Residue replacements in a nanobody against the YqcG toxin domain

A tryptophan on a strand, accompanied by proline-bearing loops and several acidic side chains, was the most distinctive residue of this site on a bacterial toxin YqcG C-terminal domain-containing protein. All structures and binding effects here were predicted by computation, not measured in a laboratory.

Target sequence: MECPTNGVAPTTKPKPYSNPRNRPKYAEGQVEKVWENAKQADGKVYDPNTGAELTWDPTKPRTRQWDMGHKPGKKYADLHKDYMDGKITKEEFLREYRDPNKYWPEDWLENQSHKWE

Starting nanobody: DVQLVESGGGLVQPGGSLRLSCAASGRTSSILLMGWFRQAPGKEREFIGAINLKKGYTYYALSEKGRFTISRDNSKNTLYLQMNSLRPEDTAVYYCAARLRGSGSYREFEYWGQGTLVTVSS

Here is the predicted structure of the unmutated complex.
């Protein structure tokens, strides 16, 4: 139903997560799984873009320690657009976003320029 | 400039194994990361995994990483993809790709081989 719009909006709610800067939360255990999946034979994790070792103190916020970098393929911006365009449901959007196999740990500083990944 | 040549594709029965090779030549000392991709007919190209060529660190995207193993032979600048327990769904053109250190396109693979066809026929 088209509403008379922006001055006094009807109570129609926007789609969840419509603001692309409001990403969903990761699933419980997802971050830990991504880290564990990236461990090499020596038990350490390395940035795939540079080869540099990453470290993680899980008792502190993950921010500025390492980023959930998206592996090659559909990035967050593309996934979000598909959701907003109605090509996938909310449930499909969240399932993809919360799939640990879509991510690898990356250096925090290198990942800053790719916020929508 | 880097040139990549894949080989080893062919017809294989379901449950079989196949080993693909990718020979790199040219400015190979500048290669940071080499990867395998595949594209089935009518589908988007899919990332399989990658290896840091000098250090040997591996990264897999497919949930079935236990069936596929990436390895290297640095004396020959050669990347391998060992595929076990093959299924008809693995039928695709398999591509080798490389990313150079210091490239202008961060996180993008710049050089690609021609592809090698793998057909898994029941």

Numbering ran sequentially along each chain, without an antibody scheme. At the start, the binder's CDR2 lay against target Gln40, Tyr46, Pro48 and Trp104, its framework met Lys71, Pro72 and Trp104, and its CDR3 reached Asn49, Pro72 and His114. Each step made replacements in the binder and was compared with the reference, meaning the best design up to that point.

Step 1 changed arginine 99 to asparagine in CDR3, and the predicted verdict for binding was impairment. The arginine had hydrogen-bonded to target Asn49, which the shorter asparagine only grazed. Binder Asn52 gained a hydrogen bond to the backbone of target Pro48, apparently too little compensation. The start remained the reference.

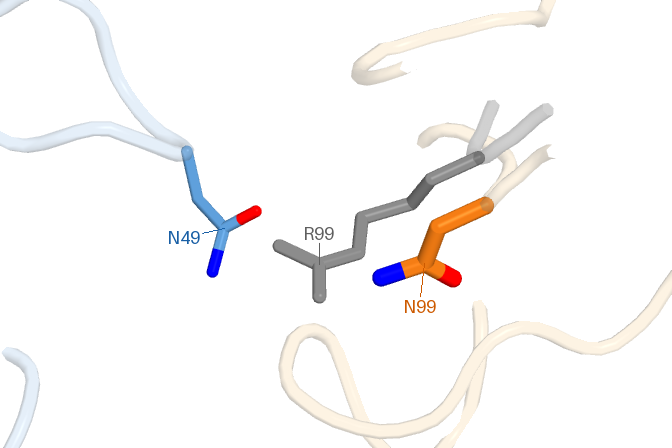
Arginine 99 to asparagine beside target Asn49, with the old side chain gray, the new one orange and the target blue. Dashes in these pictures mark polar contacts in a single prediction; the text follows the consensus of the predictions, so the two can differ.

With leucine 32 to phenylalanine, threonine 58 to arginine and glutamate 110 to aspartate in step 2, predicted binding weakened. In CDR1, the larger Phe32 kept the leucine's contact with target Thr50 and added Asn49. Binder position 58 retained its backbone hydrogen bond to target Gln40, and binder position 110 still had no lasting contact. The nanobody shifted, perhaps to accommodate the added bulk, and the set was dropped.

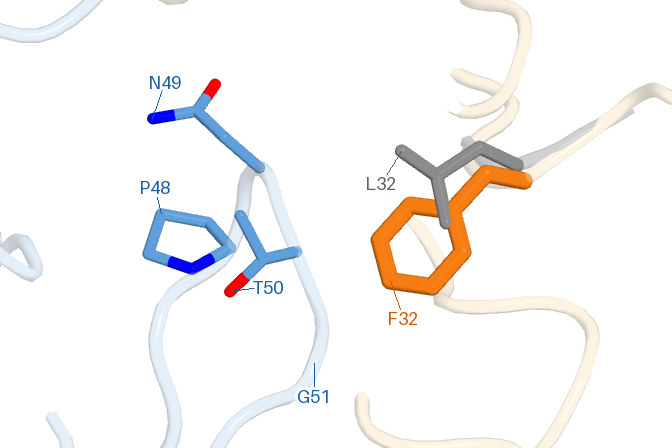
Leucine 32 to phenylalanine, with target Pro48, Asn49, Thr50 and Gly51.

Step 3 combined arginine 99 to asparagine, arginine 101 to lysine and glutamate 110 to asparagine in CDR3. According to the prediction, this variant bound better than the reference, and it took over that role. Asn99 again only brushed target Asn49, and the other two positions made no stable contact before or after. However, binder Asn52 gained hydrogen bonds to the backbone of target Pro48 and Asn49, and binder Tyr57 reached target Gly51. Since Asn99 alone had hurt, one or both companions probably mattered, perhaps indirectly.

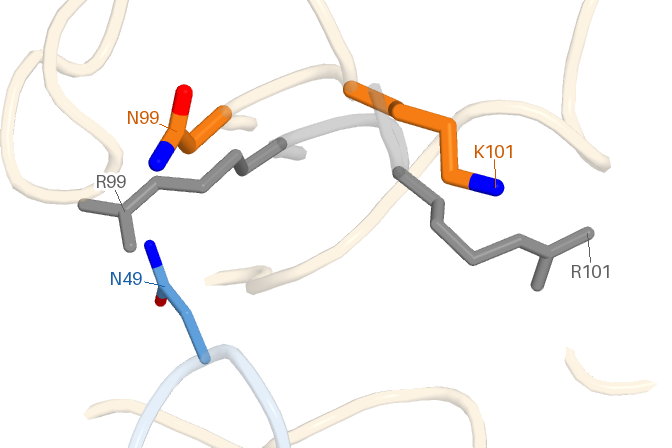
Arginine 99 to asparagine and arginine 101 to lysine, with target Asn49.

In step 4, the threonine 58 to leucine variant's predicted affinity decreased sharply, and it was set aside. This CDR2 position kept its backbone hydrogen bond to target Gln40, but neighbouring Tyr57 lost touch with target Gly51. Threonine branches close to the backbone and favors an extended chain, so it may have helped position that ring.

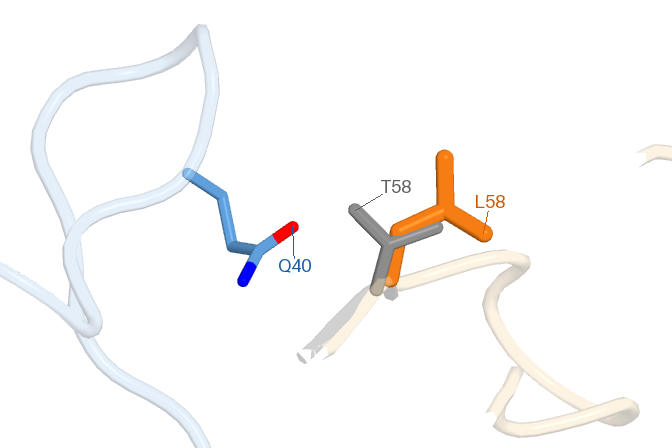
Threonine 58 to leucine beside target Gln40.

When step 5 introduced leucine 33 to phenylalanine, tyrosine 57 to histidine and phenylalanine 109 to methionine, the computed verdict was severe impairment. The old residues, one in each CDR, had rested on the target: Leu33 on Pro48 and Asn49, Tyr57 on Gln40, Tyr46 and Gly51, and Phe109 on Pro72. The variant could not be placed reliably and was discarded. Reshaping these packing surfaces together may have spoiled the fit.

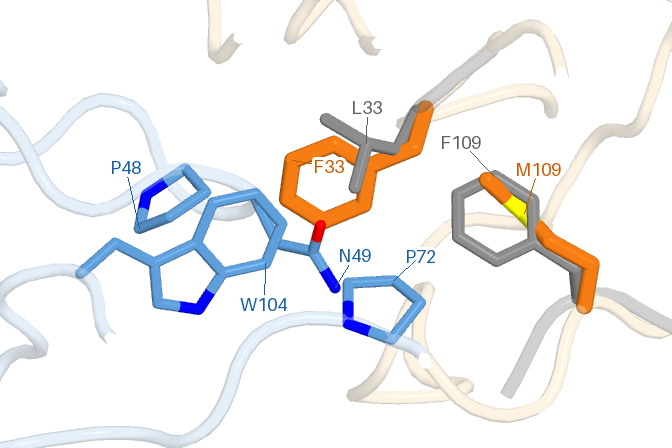
Leucine 33 to phenylalanine and phenylalanine 109 to methionine, laid onto the earlier pose, with target Pro48, Asn49, Pro72 and Trp104.

With tyrosine 59 to leucine, tyrosine 106 to arginine and arginine 107 to serine in step 6, modelled binding weakened greatly. In CDR2, Tyr59 had hydrogen-bonded to the backbone of target Tyr46 and lain against Pro48 and Trp104. In CDR3, Tyr106 had made a backbone hydrogen bond to target Asn49, while Arg107 had contacted target His70 and Trp104 and formed a salt bridge with Glu106. No dependable arrangement emerged, plausibly because aromatic packing and a charge pair were removed together. The reference stood.

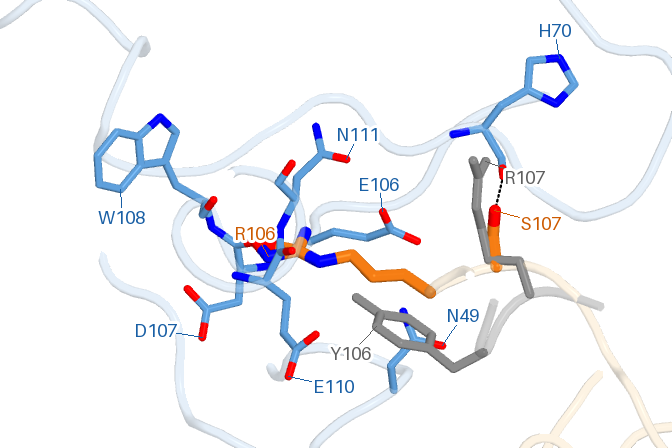
Tyrosine 106 to arginine and arginine 107 to serine, with target residues including Asn49, His70, Glu106 and Asn111.

Step 7 changed only tyrosine 57 to glutamine, and by the prediction this variant bound far worse than the reference. Glutamine still touched target Gln40 and Tyr46 but no longer Gly51, although binder Tyr106 picked up target Glu110. A flexible amide probably covered this patch less well than a broad, flat ring, and the tyrosine stayed.

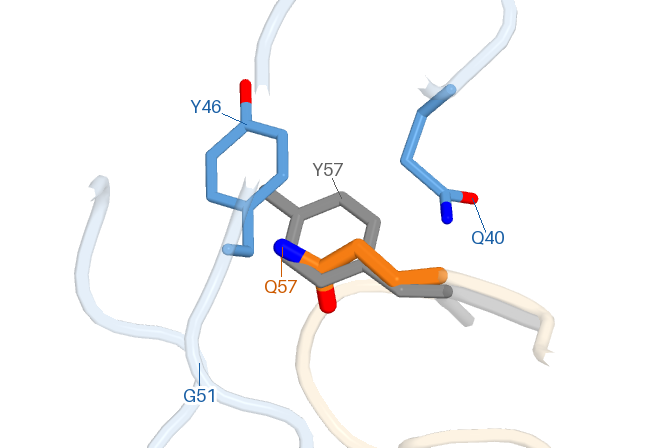
Tyrosine 57 to glutamine, with target Gln40, Tyr46 and Gly51.

In step 8, the variant with leucine 33 to isoleucine and serine 105 to threonine showed increased predicted affinity and became the reference. Ile33 kept target Pro48 but gave up Asn49, and CDR3 position 105 had no persistent contact either way. Its neighbours gained: Tyr106 settled against target Glu110 and hydrogen-bonded to Asn111, and Arg107 formed a salt bridge with target Asp47. Either beta-branched newcomer might have steadied CDR3 against this acidic region.

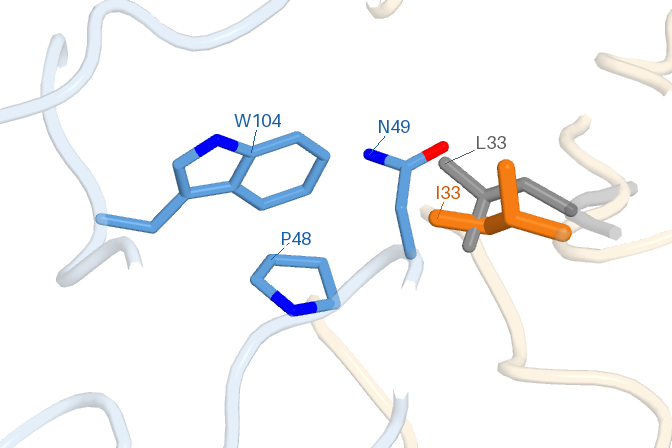
Leucine 33 to isoleucine, with target Pro48, Asn49 and Trp104.

Step 9 introduced tyrosine 57 to valine, tyrosine 59 to phenylalanine and serine 103 to lysine, and the predicted verdict was a large impairment. Val57 fell short of target Gly51. Phe59 still lay on target Pro48 and Trp104 but lacked the hydroxyl that had bonded to the Tyr46 backbone. CDR3 position 103 remained without a regular partner. The nanobody also moved, separating its Ile33 from target Pro48 and its Tyr106 from target Asn111, which suggested a loosened CDR2 anchor. Nothing was kept.

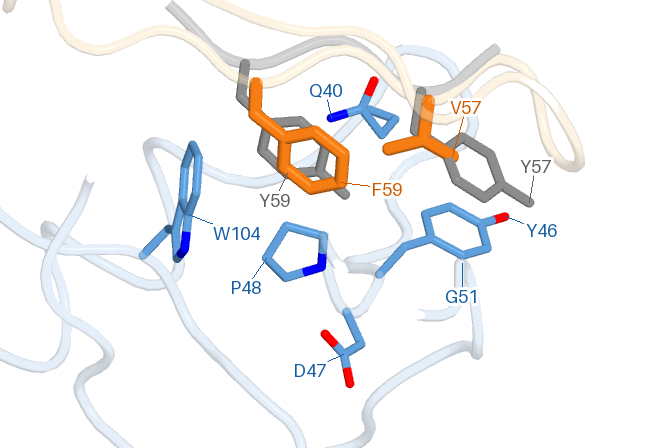
Tyrosine 59 to phenylalanine and tyrosine 57 to valine, with target residues including Tyr46, Pro48, Gly51 and Trp104.

With leucine 32 to lysine, tyrosine 57 to phenylalanine and lysine 101 to arginine in step 10, expected binding weakened drastically. Leu32 had touched target Asn49, Tyr57 had covered its usual patch, and Lys101 had made no sustained contact. The variant had no trustworthy placement and was dropped. A new charge at the interface or the missing hydroxyl could have contributed, but neither was tested alone.

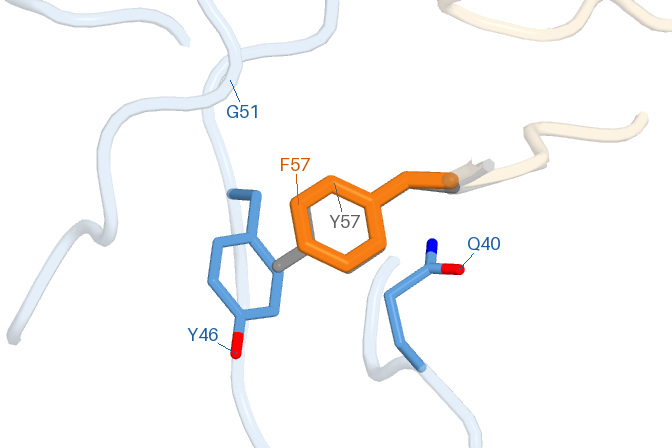
Tyrosine 57 to phenylalanine, with target Gln40, Tyr46 and Gly51.

Step 11 brought leucine 32 to histidine, isoleucine 33 to glutamate and tyrosine 57 to valine, and the variant was predicted to bind far worse than the reference, which stayed. The CDR1 pair had offered nonpolar surfaces to target Asn49 and Pro48, and Tyr57 had spanned target Gln40, Tyr46 and Gly51. The new contacts were too uncertain to read, though a carboxylate would probably be a poor partner for a proline ring.

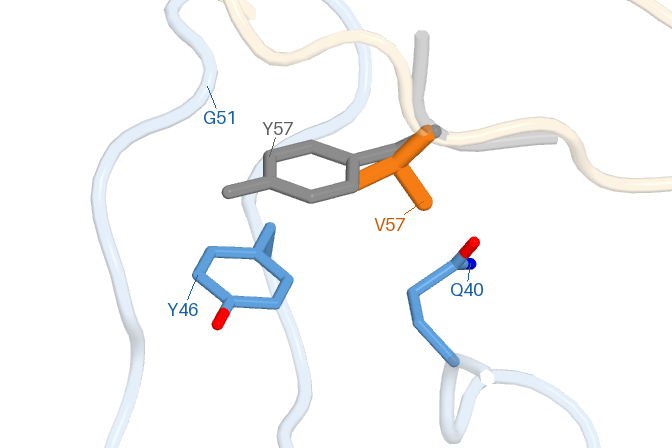
Tyrosine 57 to valine, laid onto the earlier pose, with target Gln40, Tyr46 and Gly51.

In step 12, the variant with asparagine 52 to serine, tyrosine 57 to tryptophan and tyrosine 106 to proline had greatly decreased computed affinity. Ser52 kept the hydrogen bond to the target backbone at Pro48 but lost that at Asn49. Trp57 traded target Gly51 for Asp42. Pro106 touched only target Trp116, whereas the tyrosine had lain along Glu110, Asn111 and His114 and hydrogen-bonded to Asn111. The losses apparently outweighed the new contacts, and the set was rejected.

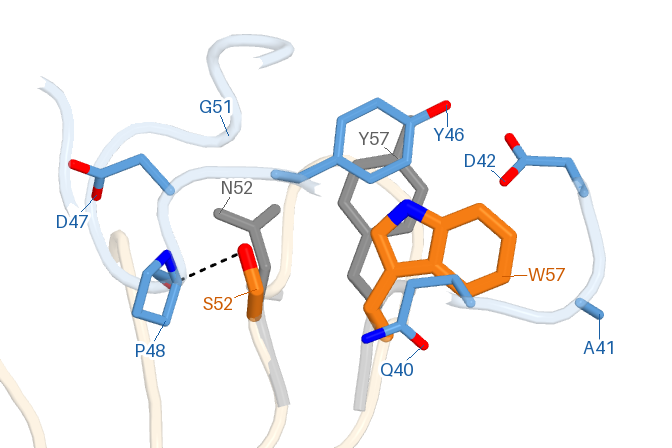
Tyrosine 57 to tryptophan and asparagine 52 to serine, with target residues including Gln40, Asp42, Tyr46 and Pro48.

When step 13 introduced leucine 32 to isoleucine and tyrosine 59 to leucine, the modelled verdict was heavy impairment, so neither was retained. Leu32 had met target Asn49, while Tyr59 had joined ring packing on target Pro48 and Trp104 with a hydrogen bond to the Tyr46 backbone. The variant's position was unresolved. Leucine has neither ring nor hydroxyl, making position 59 a plausible but unproven cause.

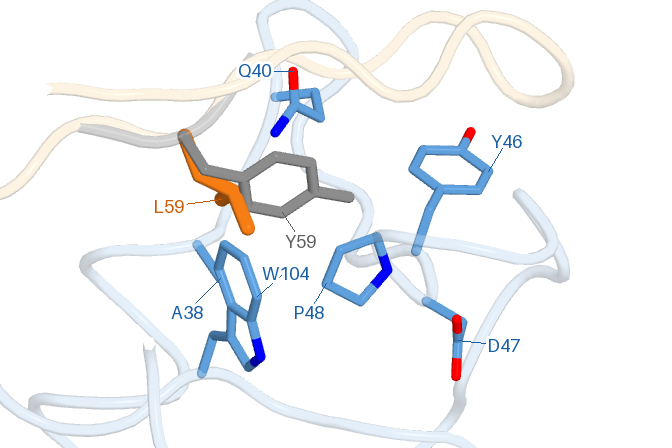
Tyrosine 59 to leucine, laid onto the earlier pose, with target residues including Tyr46, Pro48 and Trp104.

With threonine 58 to glutamate in step 14, predicted binding weakened steeply, and threonine stayed. The old contact had been a backbone hydrogen bond to target Gln40, and no credible complex emerged for the variant. That bond alone did not explain the result, but glutamate, like leucine earlier, lacked threonine's beta branch and hydroxyl.

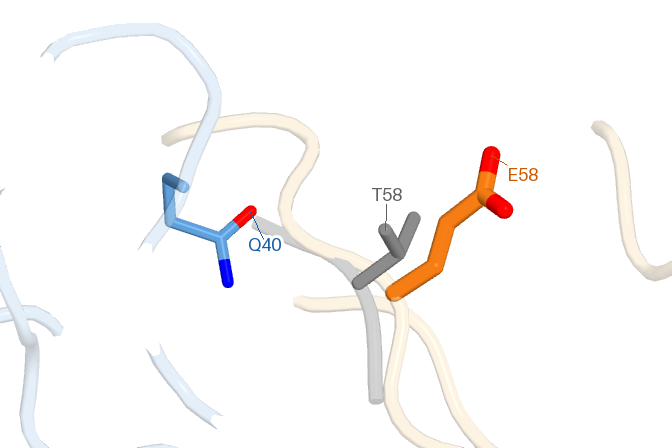
Threonine 58 to glutamate beside target Gln40.

Step 15 paired isoleucine 33 to leucine with tyrosine 57 to proline. According to the prediction, it bound far worse than the reference and went no further. Ile33 had touched target Pro48, and Tyr57 target Gln40, Tyr46 and Gly51, but the variant could not be located with confidence. Earlier references had tolerated Leu33, so suspicion fell on proline, which removes the aromatic ring and constrains the backbone.

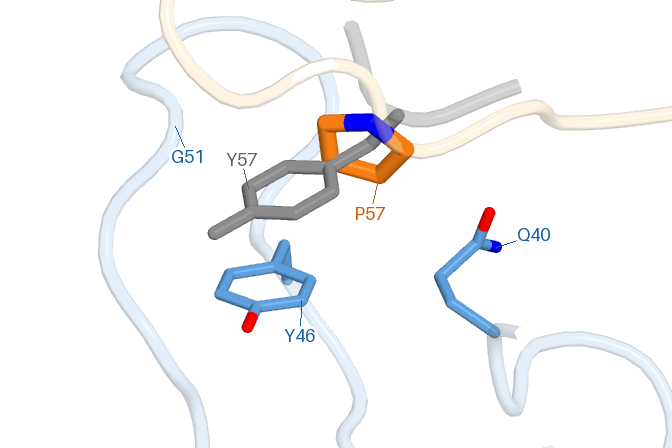
Tyrosine 57 to proline, with target Gln40, Tyr46 and Gly51.

In step 16, the variant with tyrosine 57 to proline and lysine 101 to arginine lost much of its predicted affinity and was abandoned. Again no reliable placement resulted. Position 101 had made no stable contact as either residue in earlier references, so disruption of the packing at 57 seemed the likelier reason.

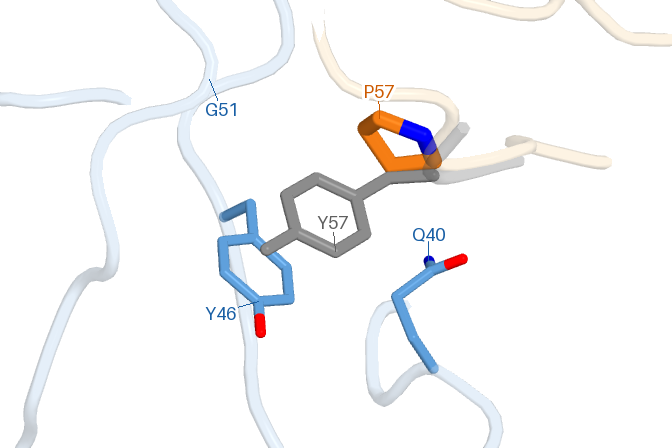
Target Gln40, Tyr46 and Gly51 around the tyrosine 57 to proline replacement.

Step 17 changed leucine 53 to tryptophan in CDR2, and the predicted verdict was improvement, making this the reference. Neither side chain consistently touched the target. Elsewhere, binder Ile33 gained contact with target Asn49, and binder Ala50 with target Trp104. The benefit therefore looked indirect, perhaps from the larger ring adjusting how the loops sat.

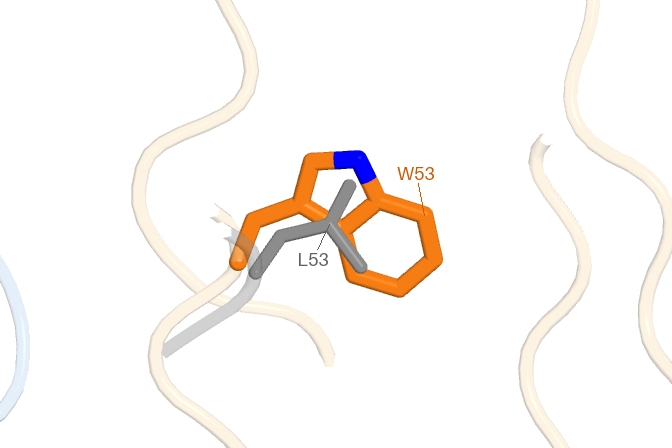
Leucine 53 to tryptophan, with no target residue near enough to draw.

With asparagine 52 to glutamine in step 18, predicted binding held about steady, and the reference kept asparagine. The longer amide retained the hydrogen bond to the backbone of target Asn49 but exchanged the one to Pro48 for packing against Pro48 and Gly51. Binder Ala50 also left target Trp104. Gains and losses apparently cancelled.

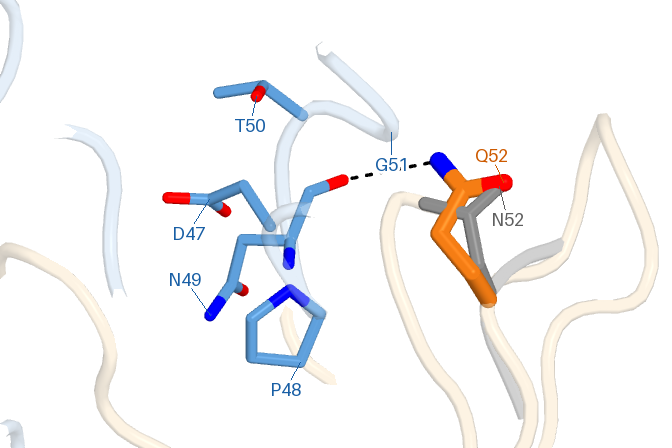
Asparagine 52 to glutamine, with target Asp47 through Gly51.

The best design overall was that of step 17, predicted to bind far better than the start. It carried leucine 33 to isoleucine, leucine 53 to tryptophan, arginine 99 to asparagine, arginine 101 to lysine, serine 105 to threonine and glutamate 110 to asparagine. In its confidently modelled interface, Asn99 now hydrogen-bonded to target Asn49.

Final nanobody: DVQLVESGGGLVQPGGSLRLSCAASGRTSSILIMGWFRQAPGKEREFIGAINWKKGYTYYALSEKGRFTISRDNSKNTLYLQMNSLRPEDTAVYYCAANLKGSGTYREFNYWGQGTLVTVSS

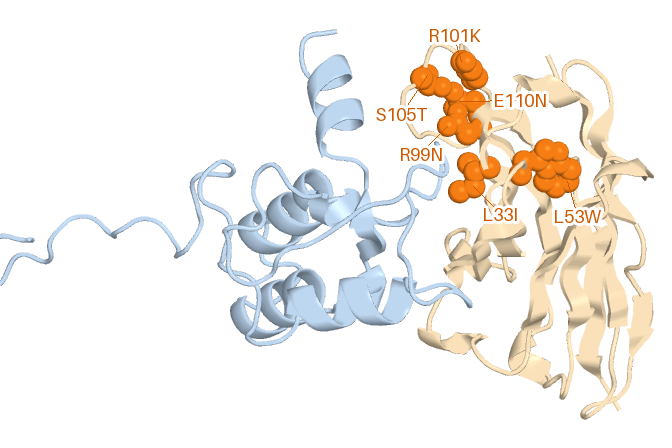
The whole final complex, with the target pale blue, the binder pale orange and side chains differing from the start as orange spheres.

The predictions favored a binder that presented aromatic rings and hydrogen-bonding groups to the target's Gln40 to Gly51 stretch and Trp104. In CDR2, that meant tyrosine at 57, threonine at 58, an amide of either length at 52 and, on evidence from combined replacements only, tyrosine at 59. Tryptophan at 53 helped without a lasting contact of its own, and the best design had aliphatic side chains at 32 and 33 against target Pro48 and Asn49.

In CDR3, the favored arrangement placed Tyr106 along target Glu110, Asn111 and His114, and positively charged Arg107 with target Asp47 and Glu106, although neither position was varied alone. Binder Phe109 and the untested framework residues Phe37 and Phe47 gathered around target Pro72. The predictions argued against leucine or glutamate at binder position 58, glutamine at 57, and combinations that removed an interface tyrosine or put charge at 32 or 33.